Designing a minibinder for a DUF493 domain-containing protein

The starting design is a 67-residue minibinder that lays two helices against a DUF493 domain-containing protein from Spirochaetota. All structures and binding effects described here come from computation, not experiment.

Target sequence: MIPGLTSDTIEFPVSYTLKVIMETSKGDENNINFITEVLIAMNIPFSNWSKKKSGEGKYTSYSVDITVETLIILRLLYTEIKANPDVKFAI

Starting design: DDDDALLKKLIFLLIKMFFYDDDDDDNLIYKIVKLSEKLKPYTFTLTQYMVYLQQEKKKAKKKKKNQ

Modelled complex:
Amino acid sequence: MIPGLTSDTIEFPVSYTLKVIMETSKGDENNINFITEVLIAMNIPFSNWSKKKSGEGKYTSYSVDITVETLIILRLLYTEIKANPDVKFAI
Amino acid sequence: DDDDALLKKLIFLLIKMFFYDDDDDDNLIYKIVKLSEKLKPYTFTLTQYMVYLQQEKKKAKKKKKNQ
């Protein structure tokens, strides 16, 4: 059971940190470009990139601050990001 | 239910990742990936919850700063 999901949970527009965990092997430039292209295509403003590699180096978590205008846009964002097979988790 | 327990564990790991500056847990990213593979049907509902938590934390910070 997932707590806190009621009809008035998120107030839009919402600013939060997007985290995308990807396989490290494709390189940071390719991985960040992929995420950036999705954000640009959806007109989602973003800033403040950071990254953290897993201890074994297999995965990298990319973090970026974004502002999302509606729940529909939020849902579509994750659908587009998860369509890339190199994305292992996005939140 | 087994899914419920796994979901609570994934939420705990995500809270650590977003709200606690513990750079010493090198396995956190790996644990999240592995656990999320077992919980694919819940991923967007979980995303909504984590976005909500981040929004609420920012509201609390603004209240303290404005006082």
């Amino acid at each position: 059971m997932i707590p806190g999901l009621t009809s008035d949970t998120i107030e839009f527009p919402v600013s939060y940190t997007l985290k995308v965990i990807m396989e490290t092997s494709k390189g940071d430039e390719n991985n960040i470009n992929f995420i950036t292209e999705v954000l640009i295509a959806m007109n989602i403003p973003f800033s403040n990139w950071s990254k953290k590699k897993s201890g074994e180096g297999k995965y990298t978590s990319y973090s970026v601050d974004i502002t999302v205008e509606t729940l529909i846009i939020l849902r579509l964002l994750y659908t587009e990001i998860k369509a890339n097979p190199d994305v292992k988790f996005a939140i | 239910d087994d899914d419920d327990a796994l979901l609570k564990k994934l939420i705990f790991l995500l809270i650590k990742m977003f709200f606690y500056d513990d750079d010493d847990d090198d396995n956190l990213i790996y644990k999240i990936v592995k656990l999320s593979e077992k919980l694919k049907p819940y991923t967007f509902t979980l995303t909504q919850y984590m976005v909500y938590l981040q929004q609420e934390k920012k509201k609390a910070k603004k209240k303290k700063k404005n006082q």

On the binder's first helix, L14, M17 and F18 meet the target's strands at K19, F89 and I91. The long second helix begins with I29, I32 and V33 around target I21. It continues with F44 and T47 against the target helix bearing L71, L74, R75 and Y78, then ends in polar contacts with target E11, S15 and T17. Substitutions always refer to the binder, and each trial is compared with the parent sequence, the best design so far.

Trial 1. D26S leaves predicted binding essentially unchanged. This loop residue hydrogen-bonds to target G55, backbone to backbone, and serine does so just as aspartate does. The parent sequence stays.

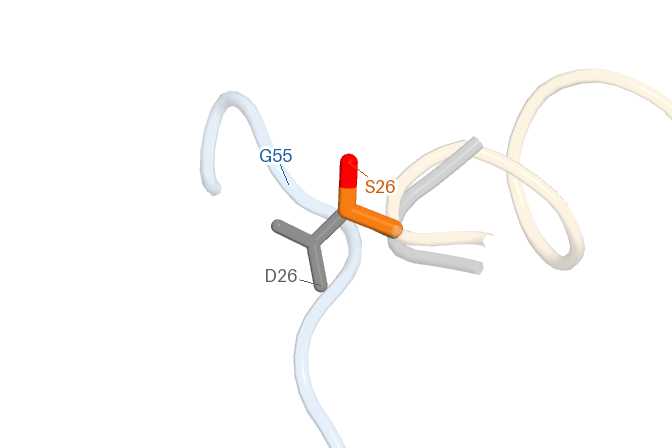
D26S beside target G55, with the old side chain in gray, the new one in orange and target residues in blue. Only one of the repeated predictions is pictured each time, with dashes for its possible hydrogen bonds; the discussion ignores those that don't recur across predictions.

Trial 2. D26Q also makes no appreciable difference to predicted binding and is not kept. The bond to target G55 survives a longer, neutral side chain, suggesting that the main chain does the work here.

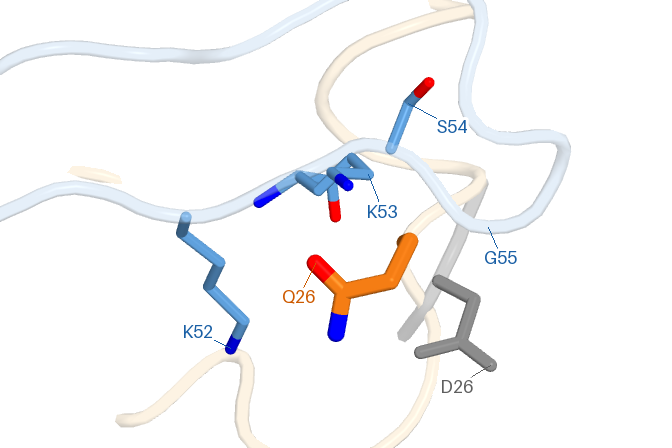
D26Q with target K52, K53, S54 and G55.

Trial 3. D4E, F44L and Y52D together are predicted to impair binding. In the second helix, F44 covers target L71, L74 and R75, whereas the smaller leucine reaches only R75. D52 replaces tyrosine's packing on target T9 with a hydrogen bond, and E4, in the first helix, meets target P3. Binder V51 and Q55 also lose contacts, though Q55 finds a new backbone partner. Reduced nonpolar coverage is a plausible cause, and the set is dropped.

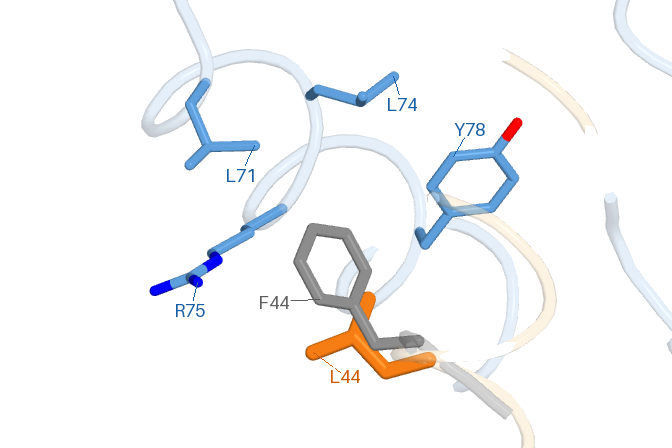
F44L with target L71, L74, R75 and Y78.

Trial 4. With T47V and Q48I, the design is predicted to bind more tightly. Valine replaces threonine's hydroxyl with a methyl group, keeping target Y78 and adding I91. Position 48 turns from target L71 to L5 and I10. Both substitutions put nonpolar side chains against largely nonpolar partners, which probably explains the gain, although their shares cannot be separated. Both enter the parent sequence.

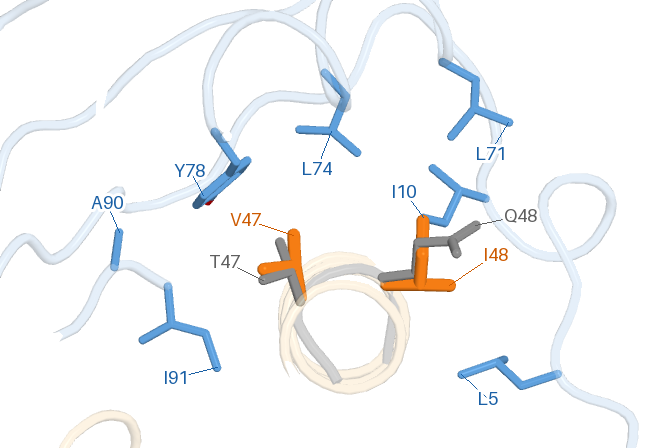
Q48I and T47V with target L5, I10, L71, Y78 and I91.

Trial 5. L14F, D26E and N27Q are predicted to weaken binding. F14 meets the same target residues as leucine, F89 and I91. E26 keeps the backbone bond to target G55 and adds packing there, while Q27 loses a marginal contact with target E56. Binder Y30 and Y52 lose their contacts with target E56 and L5, respectively. No single cause stands out, and none of the substitutions is kept.

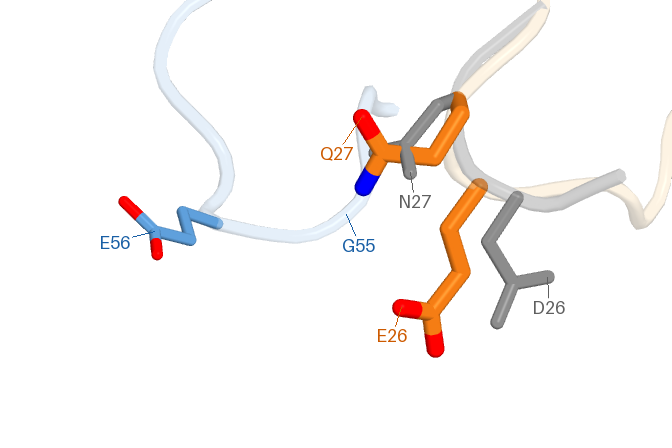
D26E and N27Q with target G55 and E56.

Trial 6. F12P, V47T and I48Q yield a design predicted to bind more weakly. T47 still touches target Y78 and I91, but brings back a polar group, and Q48 exchanges target L5 for L71. This reversal fits the reading of trial 4. However, proline could disturb the first helix even though position 12 has no lasting target contact, so the comparison is not clean. The parent sequence stands.

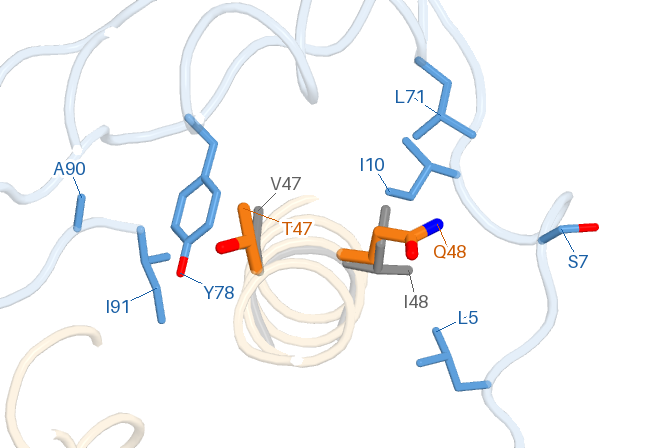
I48Q and V47T with target L5, I10, L71, Y78 and I91.

Trial 7. L46Y, I48K and Q54S are predicted to impair binding severely. Y46 gains a hydrogen bond to target Y78 and packs against F89, where leucine only grazes the target. But K48 leaves target L5 and I10 for L71, placing a charge near nonpolar surface. The short S54 loses glutamine's bond to the target T17 backbone and most of its contact with Y16. These losses may outweigh the new contacts, and the set is discarded.

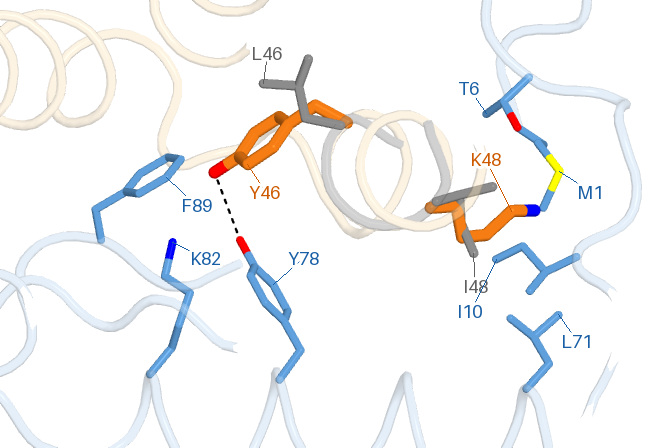
I48K and L46Y with target I10, L71, Y78 and F89.

Trial 8. For D22N with L46K, predicted binding falls sharply. In the parent sequence, loop residue D22 lies at the fringe of target K52, and L46 brushes target I2 and I91. The variant cannot be placed reliably, so its contacts are unknown. Both substitutions make the binder more positive near target lysines, which may be unfavorable. Neither is kept.

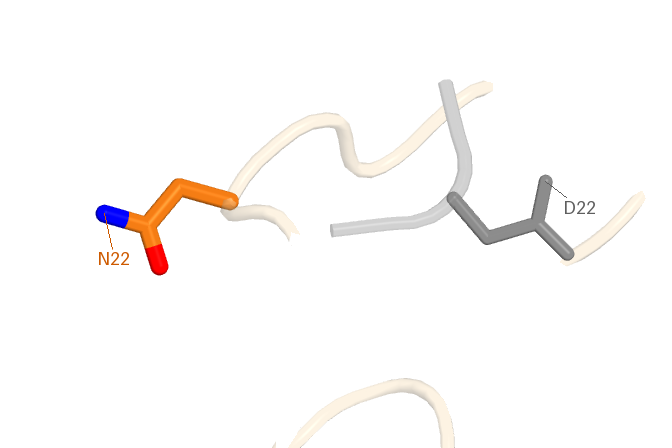
D22N, with the variant laid onto the earlier design's pose and no target residue close enough to be drawn.

Trial 9. I11L and Y42K are predicted to impair binding greatly, leaving no trustworthy pose. Beforehand, I11 in the first helix rests on target I2, and Y42 in the second only skims target M1. Such modest contacts do not explain so large an effect. The parent sequence is retained.

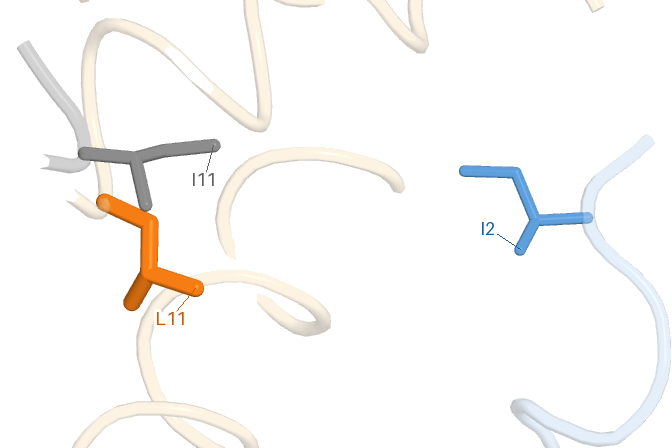
I11L beside target I2.

Trial 10. The pair V47T and M50I is predicted to bind more weakly and is set aside. Position 47 keeps target Y78 and I91, and position 50 keeps I91, but binder F44 loses target L71 and L74. The returning hydroxyl, or a branched isoleucine replacing flexible methionine, may shift how the helix sits.

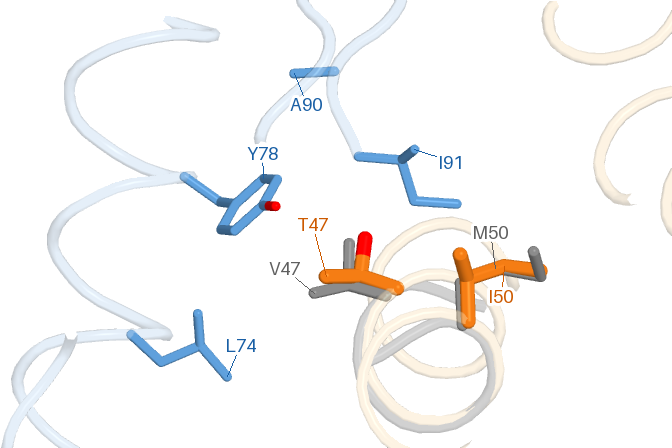
V47T and M50I with target L74, Y78, A90 and I91.

Trial 11. T45A is predicted to improve binding. Threonine makes only glancing contact with target I2 and L5, and alanine makes no steady contact, so new packing does not explain the gain. Alanine favors helices more than threonine does and may steady this stretch of the second helix. A45 joins the parent sequence.

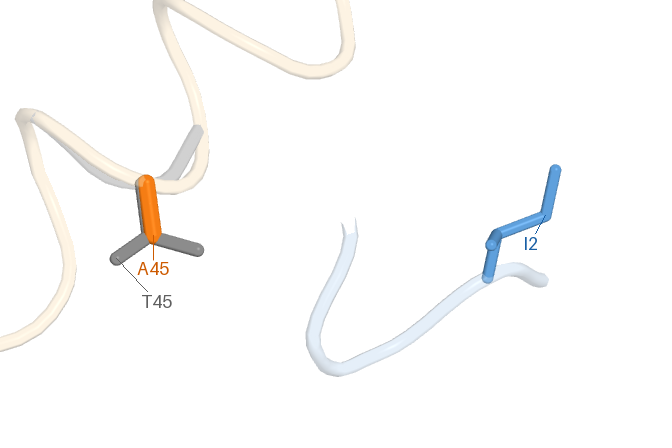
T45A beside target I2.

Trial 12. K8Q, Y30R and L46R produce a design predicted to bind far more weakly, with no dependable pose. In the parent sequence, K8 lies against target M1, Y30 against target Y59, and L46 at the edge of target I91. Losing the aromatic pairing could matter, as could a second attempt at positive charge at position 46. All three are dropped.

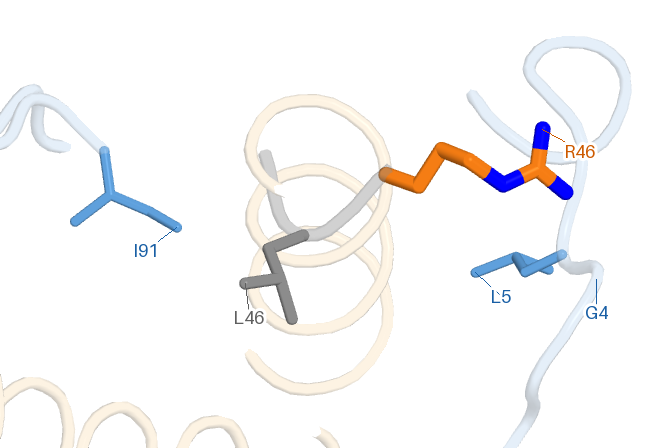
L46R, with the variant laid onto the earlier design's pose, near target G4, L5 and I91.

Trial 13. F18Y, L46F and Y49I are predicted to impair binding. Y18 keeps target K19 and I91, adds T17, and hydrogen-bonds to the backbone at T17 and I91. F46 remains as peripheral as leucine, while I49 keeps target L5 but loses I2. The added hydrogen bonds do not secure a net gain, perhaps because burying a hydroxyl has a cost or because position 49 covers less surface. The parent sequence stays.

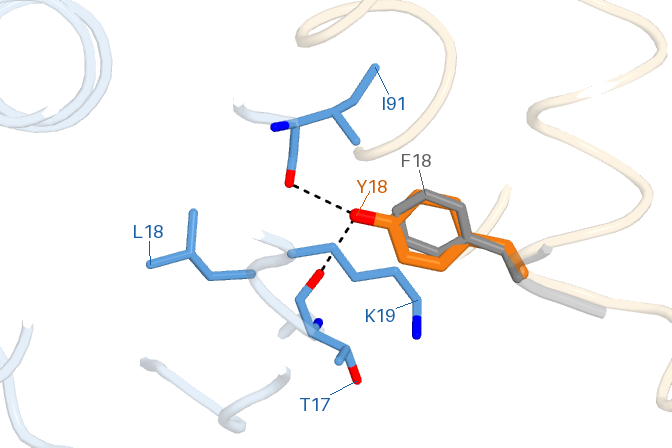
F18Y with target T17, L18, K19 and I91.

Trial 14. F44R is predicted to impair binding drastically, and the complex no longer has a reliable pose. This lone substitution removes the ring that covers target L71, L74 and R75. Arginine would likely put a positive charge against two leucines and beside another arginine. Together with the reduced reach of leucine in trial 3, this argues for a large nonpolar side chain. F44 is retained.

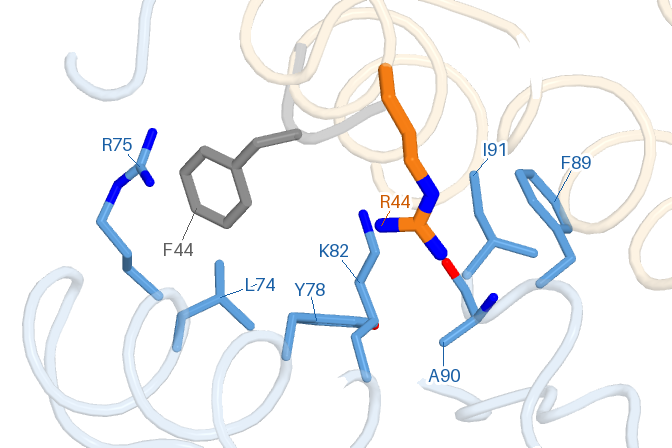
F44R, with the variant laid onto the earlier design's pose, among target L74, R75, Y78 and K82.

Trial 15. With D2N, D3V and L10M, tighter binding is predicted. Positions 2 and 3 make no steady target contact before or after. M10, further along the first helix, reaches target F89, which leucine does not. Flexible methionine suits an aromatic surface and may account for the gain, but the removal of two negative charges could also contribute. All three are carried forward.

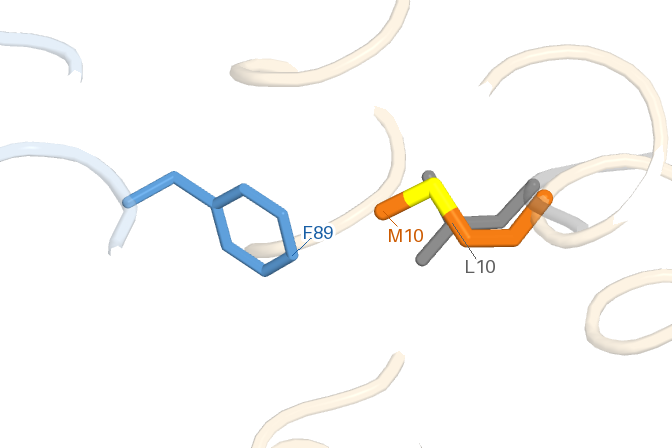
L10M beside target F89.

Trial 16. M10G, I48Y and Y49F are predicted to weaken binding greatly. Glycine gives up target F89 and may loosen the first helix. I48, now resting on target S7 and I10, becomes a bulkier tyrosine that meets I10 and L71 and bonds to the I10 backbone. F49 loses tyrosine's contacts with target P3 and L5. A new salt bridge between binder D22 and target K52 apparently cannot compensate, and the set is discarded.

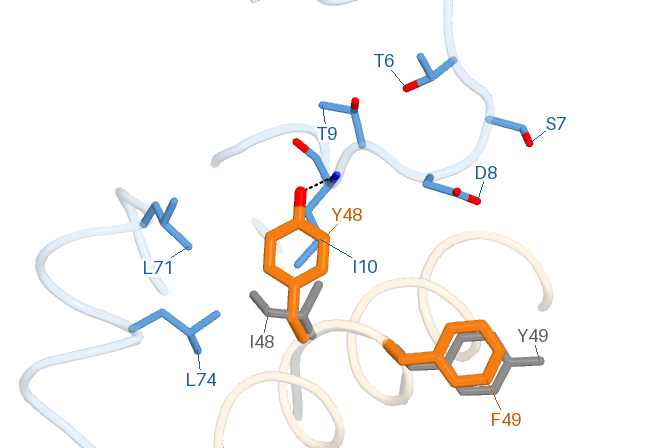
I48Y and Y49F with target S7, T9, I10 and L71.

Trial 17. F18I with K40E leaves predicted binding about level. I18 keeps target K19 and I91 but loses T17, and position 40 has no steady contact with either charge. A smaller nonpolar side chain seems tolerable at position 18, but the parent sequence stands.

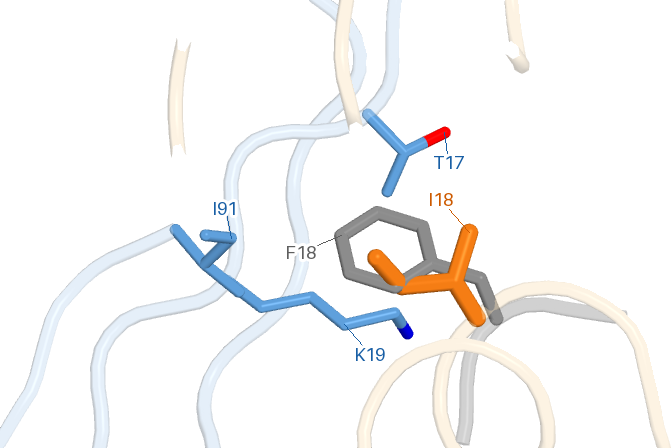
F18I with target T17, K19 and I91.

The best design is the one from trial 15. It carries D2N, D3V, L10M, T45A, T47V and Q48I, has a confidently modelled interface, and is predicted to bind far more tightly than the starting design.

Final design: DNVDALLKKMIFLLIKMFFYDDDDDDNLIYKIVKLSEKLKPYTFALVIYMVYLQQEKKKAKKKKKNQ

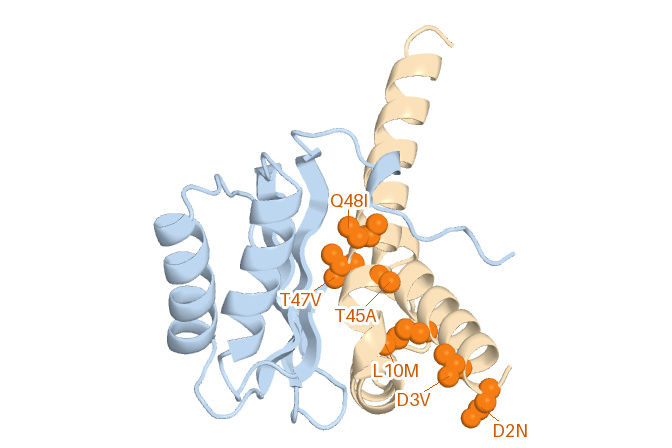
The final complex, with the target in pale blue, the binder in pale orange and the side chains that differ from the start as orange spheres.

Against this target, the predictions favor nonpolar packing along the second helix. The clearest case is F44 over target L71, L74 and R75. Beside it, they favor the branched pair V47 and I48, facing target Y78 and I91, and S7 and I10, respectively, along with a small, helix-forming alanine at 45. Binder M10, L14 and a nonpolar residue at 18 cover target F89, I91 and K19. Binder I29, I32 and V33 around target I21, and Q55, K58 and K59 along target E11 to S15, persist but are never varied. Position 26 accepts several polar side chains, probably because it binds through its backbone.

The predictions disfavor arginine at 44. On the weaker evidence of combined substitutions, they also disfavor replacing L46, especially with a positive residue, putting polar or bulky side chains at 48, and giving up Y30, Y49 or Q54. Extra hydrogen bonds do not rescue variants that lose nonpolar packing.